Design review of a nanobody against an Anaerofustis glutaredoxin domain

The target is a glutaredoxin domain-containing protein from Anaerofustis, possibly a single domain of it, with this sequence: MKVTIYGMHKCINCRETMELFDSKKISYDFIEITDSTTTMKEFLKYRDNEKLFEEVKKENKIGIPFFVFEDGFKTLDIDKAINVIENN

The binder is a nanobody that starts from this sequence: QVQLVESGGGLVQAGGSLRLSCAASGSISSSSNMGWYRQAPGKQRELVATIYSGGYTLYADSVKGRFTISRDNAKNTVYLQMNSLKPEDTAVYYCRHYSRYGDDTDPYWGQGTQVTVSS

A model of the two together, with the target as the first chain:
Amino acid sequence: MKVTIYGMHKCINCRETMELFDSKKISYDFIEITDSTTTMKEFLKYRDNEKLFEEVKKENKIGIPFFVFEDGFKTLDIDKAINVIENN
Amino acid sequence: QVQLVESGGGLVQAGGSLRLSCAASGSISSSSNMGWYRQAPGKQRELVATIYSGGYTLYADSVKGRFTISRDNAKNTVYLQMNSLKPEDTAVYYCRHYSRYGDDTDPYWGQGTQVTVSS
């Protein structure tokens, strides 16, 4: 199952996630949200509209890494992302 | 703010064991990720192990099978059990605290504890 990760290479949590996914041979696309205004707007569309970002916004956090799966499942939680990948 | 206090470092012969502890205090969320990095002289800090808030663990390839990360949430303490130590494990070991929500930019680091493995 393929997953898209929105994040930043400067974010340590994002780098650890990529190291983990690489070590588990998990296929993913990484979108560096600071690459362009287009990638930033794409991320902000989720952050502004998805309920799962409610607590993120209250705490003045960015909300990365952010995981989007091909089937439409979305999460901020690496544990949940791994569980979906390992259990299909 | 979060304060991190590492302990348990020391001098040990190759093949020996050490157990590192890191107590976290201050504005600590029970749903944080915690981990260990190490830095040898003249090298960049490198990941050793992370334990995520849901219990998943990540290890560097160089330590898999030898090191075990665990945590005691009641004490806000993370542990690193280091077995079968090698001279290349010699480094300052730093505890690190992460935001659960995959944030971001400025990790909290402890002051570090020296581990020296003699041949």

The site on the target is largely helical, taking in Ile12, Asn13, Glu16, Leu20 and Lys24 along with Ile78, Asp79 and Ile82. Loops add residues such as Cys11, Lys61, Ile62, Ile64, Leu76 and Asp77. Numbering is sequential along each chain, not by an antibody scheme. All structures and binding outcomes here are computational predictions, not assay results.

Each step mutates the running best, initially the starting nanobody. The first combines Arg96→Ile and Pro107→Tyr in CDR3, where both original residues rest against target Ile12. The prediction is that the pair leaves binding about unchanged. Ile96 makes no lasting contact, while Tyr107 touches target Ile12 and hydrogen bonds to Glu16, which loses its bonds to binder Tyr37 and Thr50. Gains and losses may cancel, and neither mutation is kept.

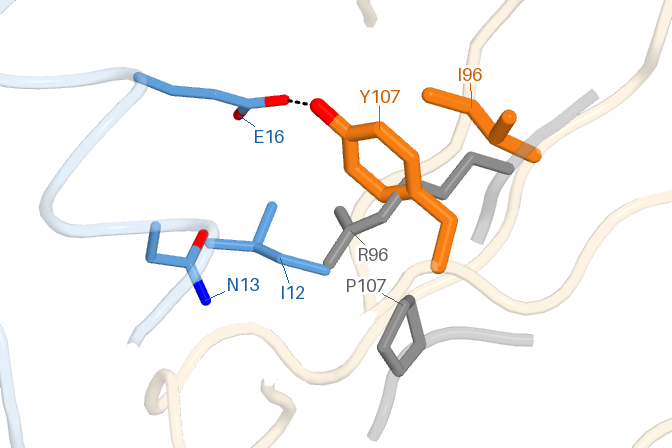
Arg96→Ile and Pro107→Tyr near target Ile12, Asn13 and Glu16, with old side chains gray, new ones orange and target residues blue. Only one of the repeated predictions is pictured each time, with dashes for its possible hydrogen bonds; the text counts only contacts that most of the models share.

Next, the binder is altered by Arg96→Gln alone, replacing the same neighbor of target Ile12. Its predicted grip loosens, and the mutation is dropped. The variant cannot be placed reliably on the target, so there are no contacts to explain the loss.

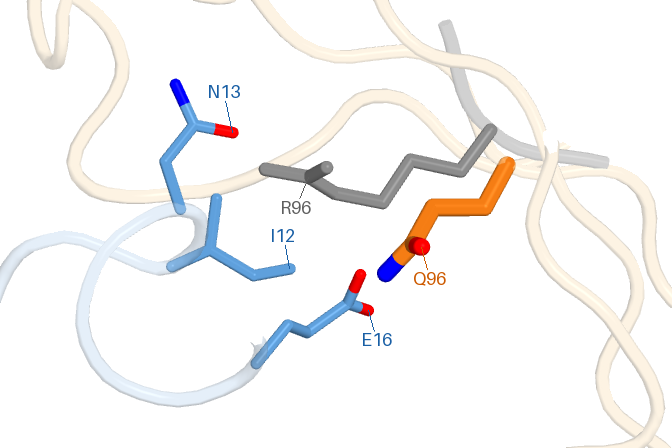
Arg96→Gln near target Ile12, Asn13 and Glu16.

Tyr98→Trp changes a CDR3 residue that lies against target Asn13 and hydrogen bonds to Glu16. Introducing it increases predicted affinity, and the variant becomes the running best. Trp98 both contacts and hydrogen bonds to target Asn13, while binder Arg100 gains a salt bridge to target Asp79. The indole probably suits the asparagine by offering a broad face together with a hydrogen bond donor.

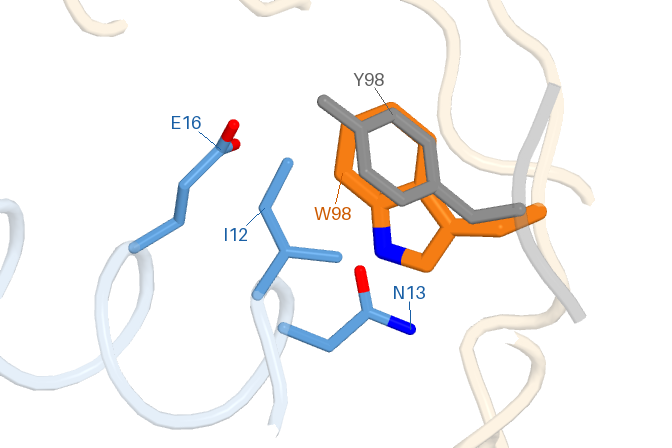
Tyr98→Trp near target Ile12, Asn13 and Glu16.

The following step pairs Tyr56→His in CDR2 with Arg100→Ser in CDR3. In the running best, Tyr56 touches target Ile82 and hydrogen bonds to Glu86, while Arg100 forms salt bridges with target Asp77 and Asp79 and a backbone bond with Ile78. The modelled complex is far tighter, and both mutations are carried forward. His56 lies against target Lys24 and Ile82, and Ser100 only grazes target Leu76 and Asp77. The smaller ring may fit better, and the salt bridges appear dispensable, but neither mutation can be credited separately.

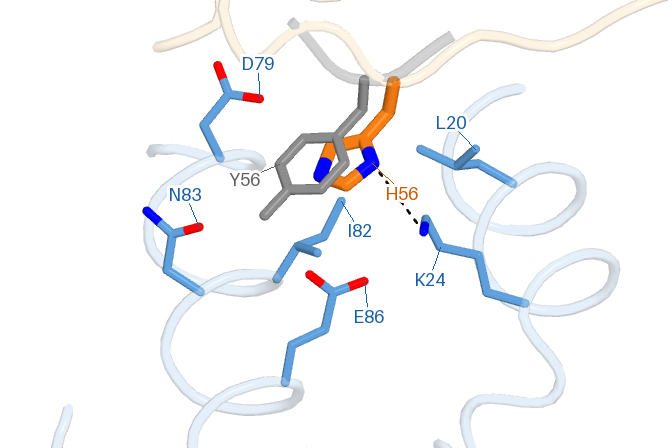
Tyr56→His among target residues including Leu20, Lys24, Ile82 and Glu86.

Pro107→Ala replaces a residue that by now has no persistent contact with the target. The expectation is that it strengthens binding, and it joins the running best. Ala107 makes no lasting contact either, though the backbone of binder Gly102 gains a hydrogen bond to target Asn13. The effect may be indirect, with CDR3 settling differently once freed from the proline.

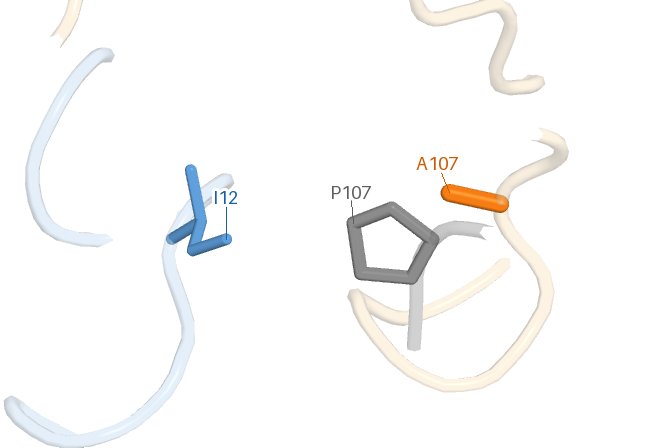
Pro107→Ala shown with target Ile12.

The binder is then altered by Tyr101→Glu, at a CDR3 position resting on target Leu76. Its computed grip loosens greatly, so the tyrosine stays. Glu101 contacts target Lys61 and Ile62 and hydrogen bonds to the backbone from Ile62 through Ile64, with the nanobody docked differently. The carboxylate may favor this loop at the expense of the original fit.

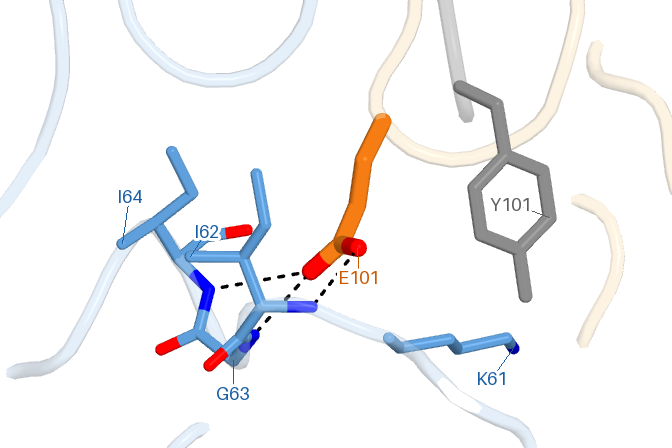
Tyr101→Glu by target Lys61, Ile62, Gly63 and Ile64, with the old binder overlaid on the new pose.

Asp103→Ala trims a CDR3 residue that only brushes target Cys11, Asn13, Ile62 and Ile64. The mutation decreases predicted affinity and is set aside. Ala103 remains marginal, but binder Gly102 trades its bond to target Asn13 for one to Leu76, and binder Asp104 loses contact with target Cys11 and Ile12. The aspartate may help position its neighbors.

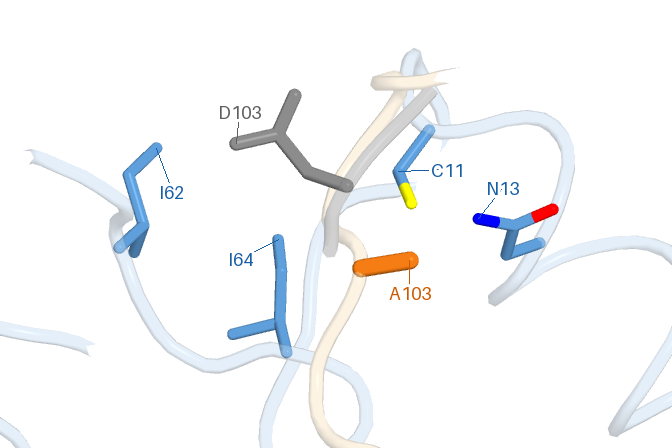
Asp103→Ala near target Cys11, Asn13, Ile62 and Ile64.

Trp98→Phe replaces the indole that touches and hydrogen bonds to target Asn13. The modelled complex is about as tight as the running best, which keeps its tryptophan. Phe98 retains the contact without the bond, while binder Tyr52 and Arg96 gain polar contacts with target Glu16. These may compensate, so the indole's hydrogen bond does not look essential.

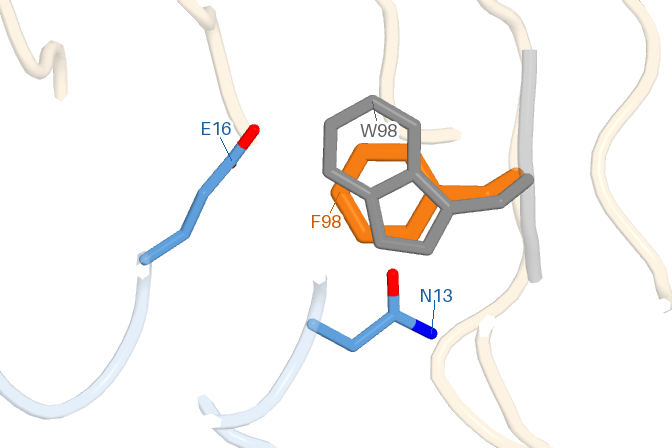
Trp98→Phe near target Asn13 and Glu16.

Gly54→Tyr adds a side chain where the CDR2 backbone hydrogen bonds to target Asp79. The prediction is that it greatly weakens binding, and glycine is retained. Tyr54 keeps that bond and also lies against the aspartate, so the contacts do not explain the loss. The loop may need a backbone shape that glycine adopts more easily.

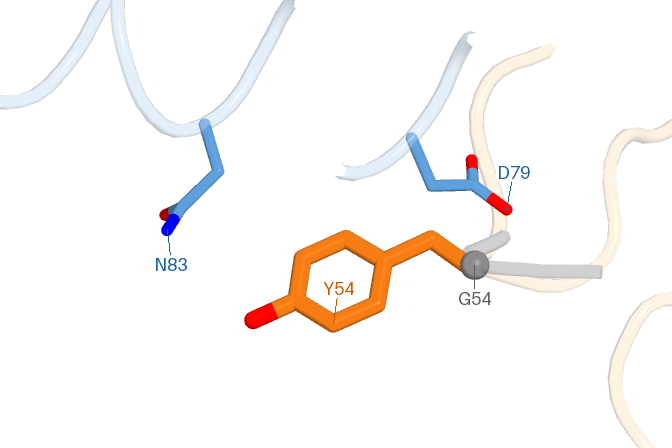
Gly54→Tyr near target Asp79 and Asn83.

The next step alters the binder by Tyr52→Asn and Arg96→Tyr. Tyr52, in CDR2, sits on target Leu20 and Ile78, while Arg96 touches target Ile12 and hydrogen bonds to Asn13. The predicted grip is much looser, and both are discarded. The nanobody shifts, with Asn52 bonding to target Asp79 and Tyr96 to target Glu16, which loses its contacts with binder Tyr37 and Leu47. Lost hydrophobic packing and disruption around the glutamate are both plausible causes.

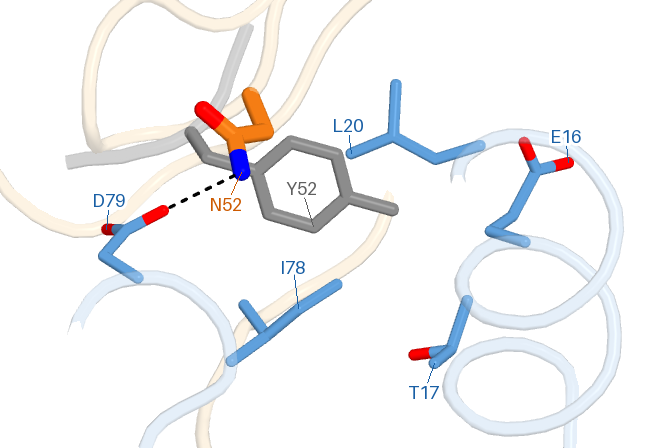
Tyr52→Asn near target Glu16, Thr17, Leu20, Ile78 and Asp79.

Tyr101→Arg exchanges the ring on target Leu76 for a long, positive side chain. Introducing it leaves computed affinity about the same, and the running best stands. Arg101 reaches target Val56, and binder Asp103 gains contact with target Ile64. Arginine's long stem may supply nonpolar contact much as tyrosine does, without the redocking seen with glutamate.

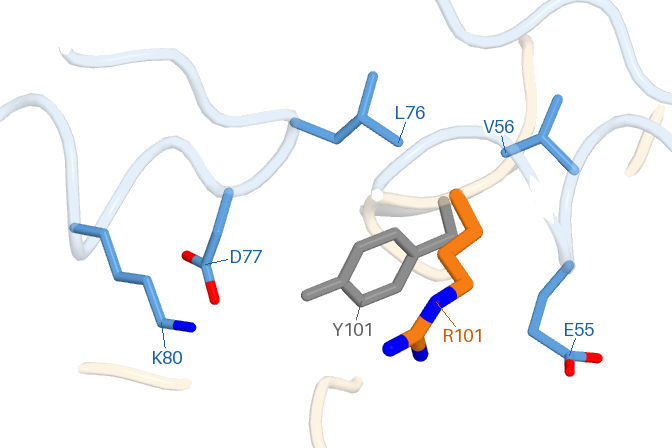
Tyr101→Arg among target residues including Val56, Leu76 and Asp77.

Gly54→Asp puts a negative charge on the residue whose backbone bonds to target Asp79. The modelled complex is far less tight than the running best, and the mutation is dropped. Asp54 forms a salt bridge with target Lys24, but binder Tyr52 and His56 come away from target Ile78 and Ile82, respectively. With both a ring and an acid faring poorly, glycine's small size or flexibility probably matters.

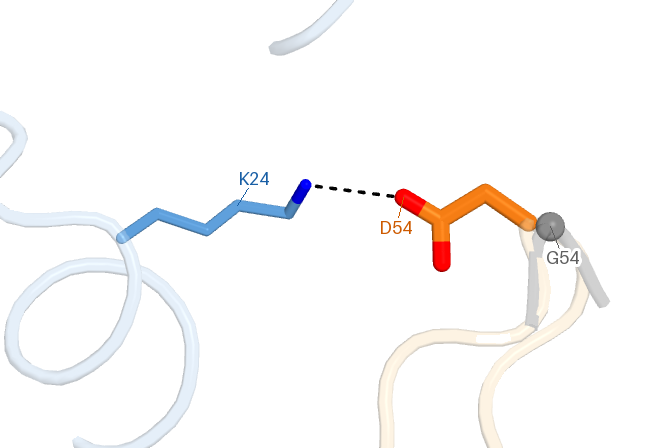
Gly54→Asp near target Lys24, with the old binder overlaid on the new pose.

Thr50→His enlarges a CDR2 residue that hydrogen bonds to target Glu16. It is expected to weaken binding sharply and is not kept. His50 still bonds to the glutamate, but binder Arg96 leaves target Ile12, and binder His56 and Trp98 lose their bonds to target Lys24 and Asn13. The ring probably crowds a space that fits threonine.

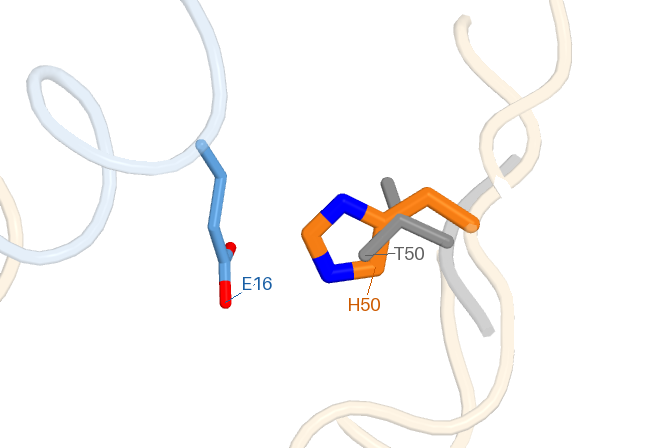
Thr50→His beside target Glu16.

The binder is next altered by Arg96→Asp, reversing the charge of the residue that meets target Ile12 and Asn13. Its predicted grip loosens greatly, and arginine stays. No dependable bound structure emerges. Repulsion from nearby target Glu16 could explain why the loss is large here and more moderate with neutral glutamine.

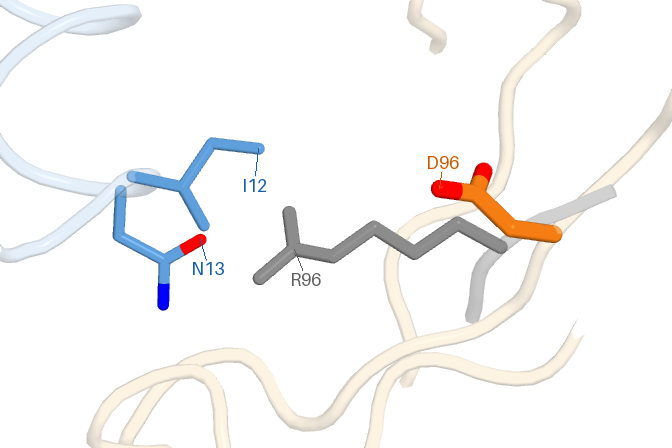
Arg96→Asp near target Ile12 and Asn13.

Ser53→Asp changes a CDR2 residue in glancing contact with target Asp79. The mutation leaves predicted affinity essentially unchanged and is not adopted. Asp53 sits close to the target aspartate despite their like charges, perhaps because surrounding water softens the repulsion.

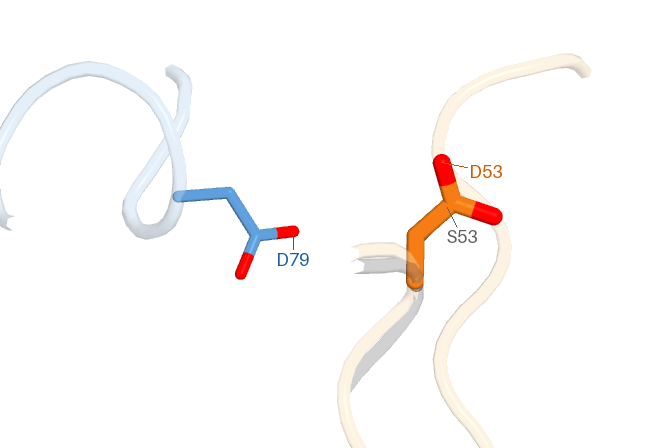
Ser53→Asp beside target Asp79.

Tyr52→Asp removes the ring that covers target Leu20 and Ile78. The complex is computed to be far weaker than the running best, so tyrosine remains. The variant's placement is uncertain, but a short, charged side chain is likely a poor partner for this hydrophobic patch.

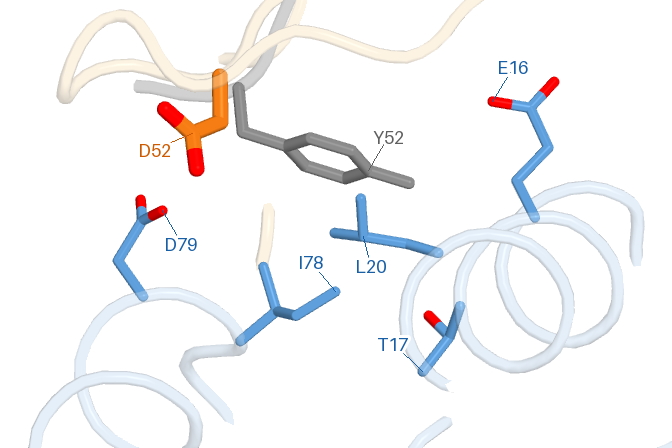
Tyr52→Asp near target Glu16, Thr17, Leu20, Ile78 and Asp79, with the variant overlaid on the earlier design's pose.

The best design overall carries Tyr56→His, Tyr98→Trp, Arg100→Ser and Pro107→Ala. It is predicted to bind far better than the start, with a confidently modelled interface, and has this sequence: QVQLVESGGGLVQAGGSLRLSCAASGSISSSSNMGWYRQAPGKQRELVATIYSGGHTLYADSVKGRFTISRDNAKNTVYLQMNSLKPEDTAVYYCRHWSSYGDDTDAYWGQGTQVTVSS

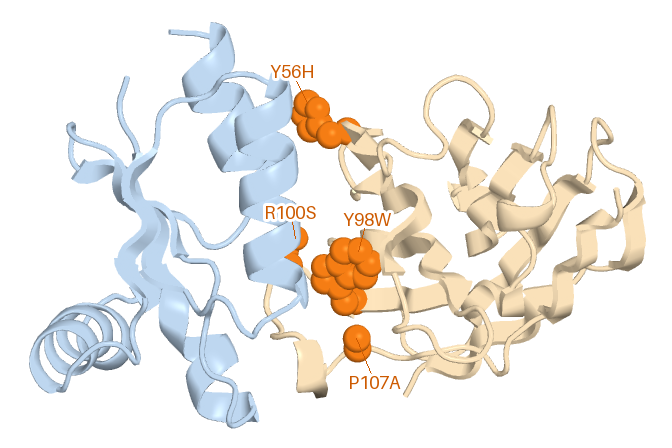
The final complex, with the target pale blue, the binder pale orange and side chains that differ from the start as orange spheres.

The predictions favor a binder that surrounds target Glu16 with framework Tyr37 and Leu47, CDR2 Leu58 and a small hydrogen bonding residue such as Thr50. Elsewhere in CDR2 they favor a ring at position 52 over target Leu20 and Ile78, and glycine at 54 with its backbone bonded to target Asp79. His56 against target Lys24 and Ile82 is favored in combination with binder Ser100.

In CDR3, they favor Arg96 against target Ile12 and Asn13, and tryptophan or phenylalanine at 98 against that asparagine. Tyrosine or arginine serves at binder position 101, while Asp103 and Ala107 seem to help indirectly. The binder changes to avoid are acidic residues at 52, 54, 96 or 101, bulk at 50 or 54, and replacing Arg96 without a compensating change. A new salt bridge or hydrogen bond does not reliably improve predicted binding, especially when existing packing is lost to make it.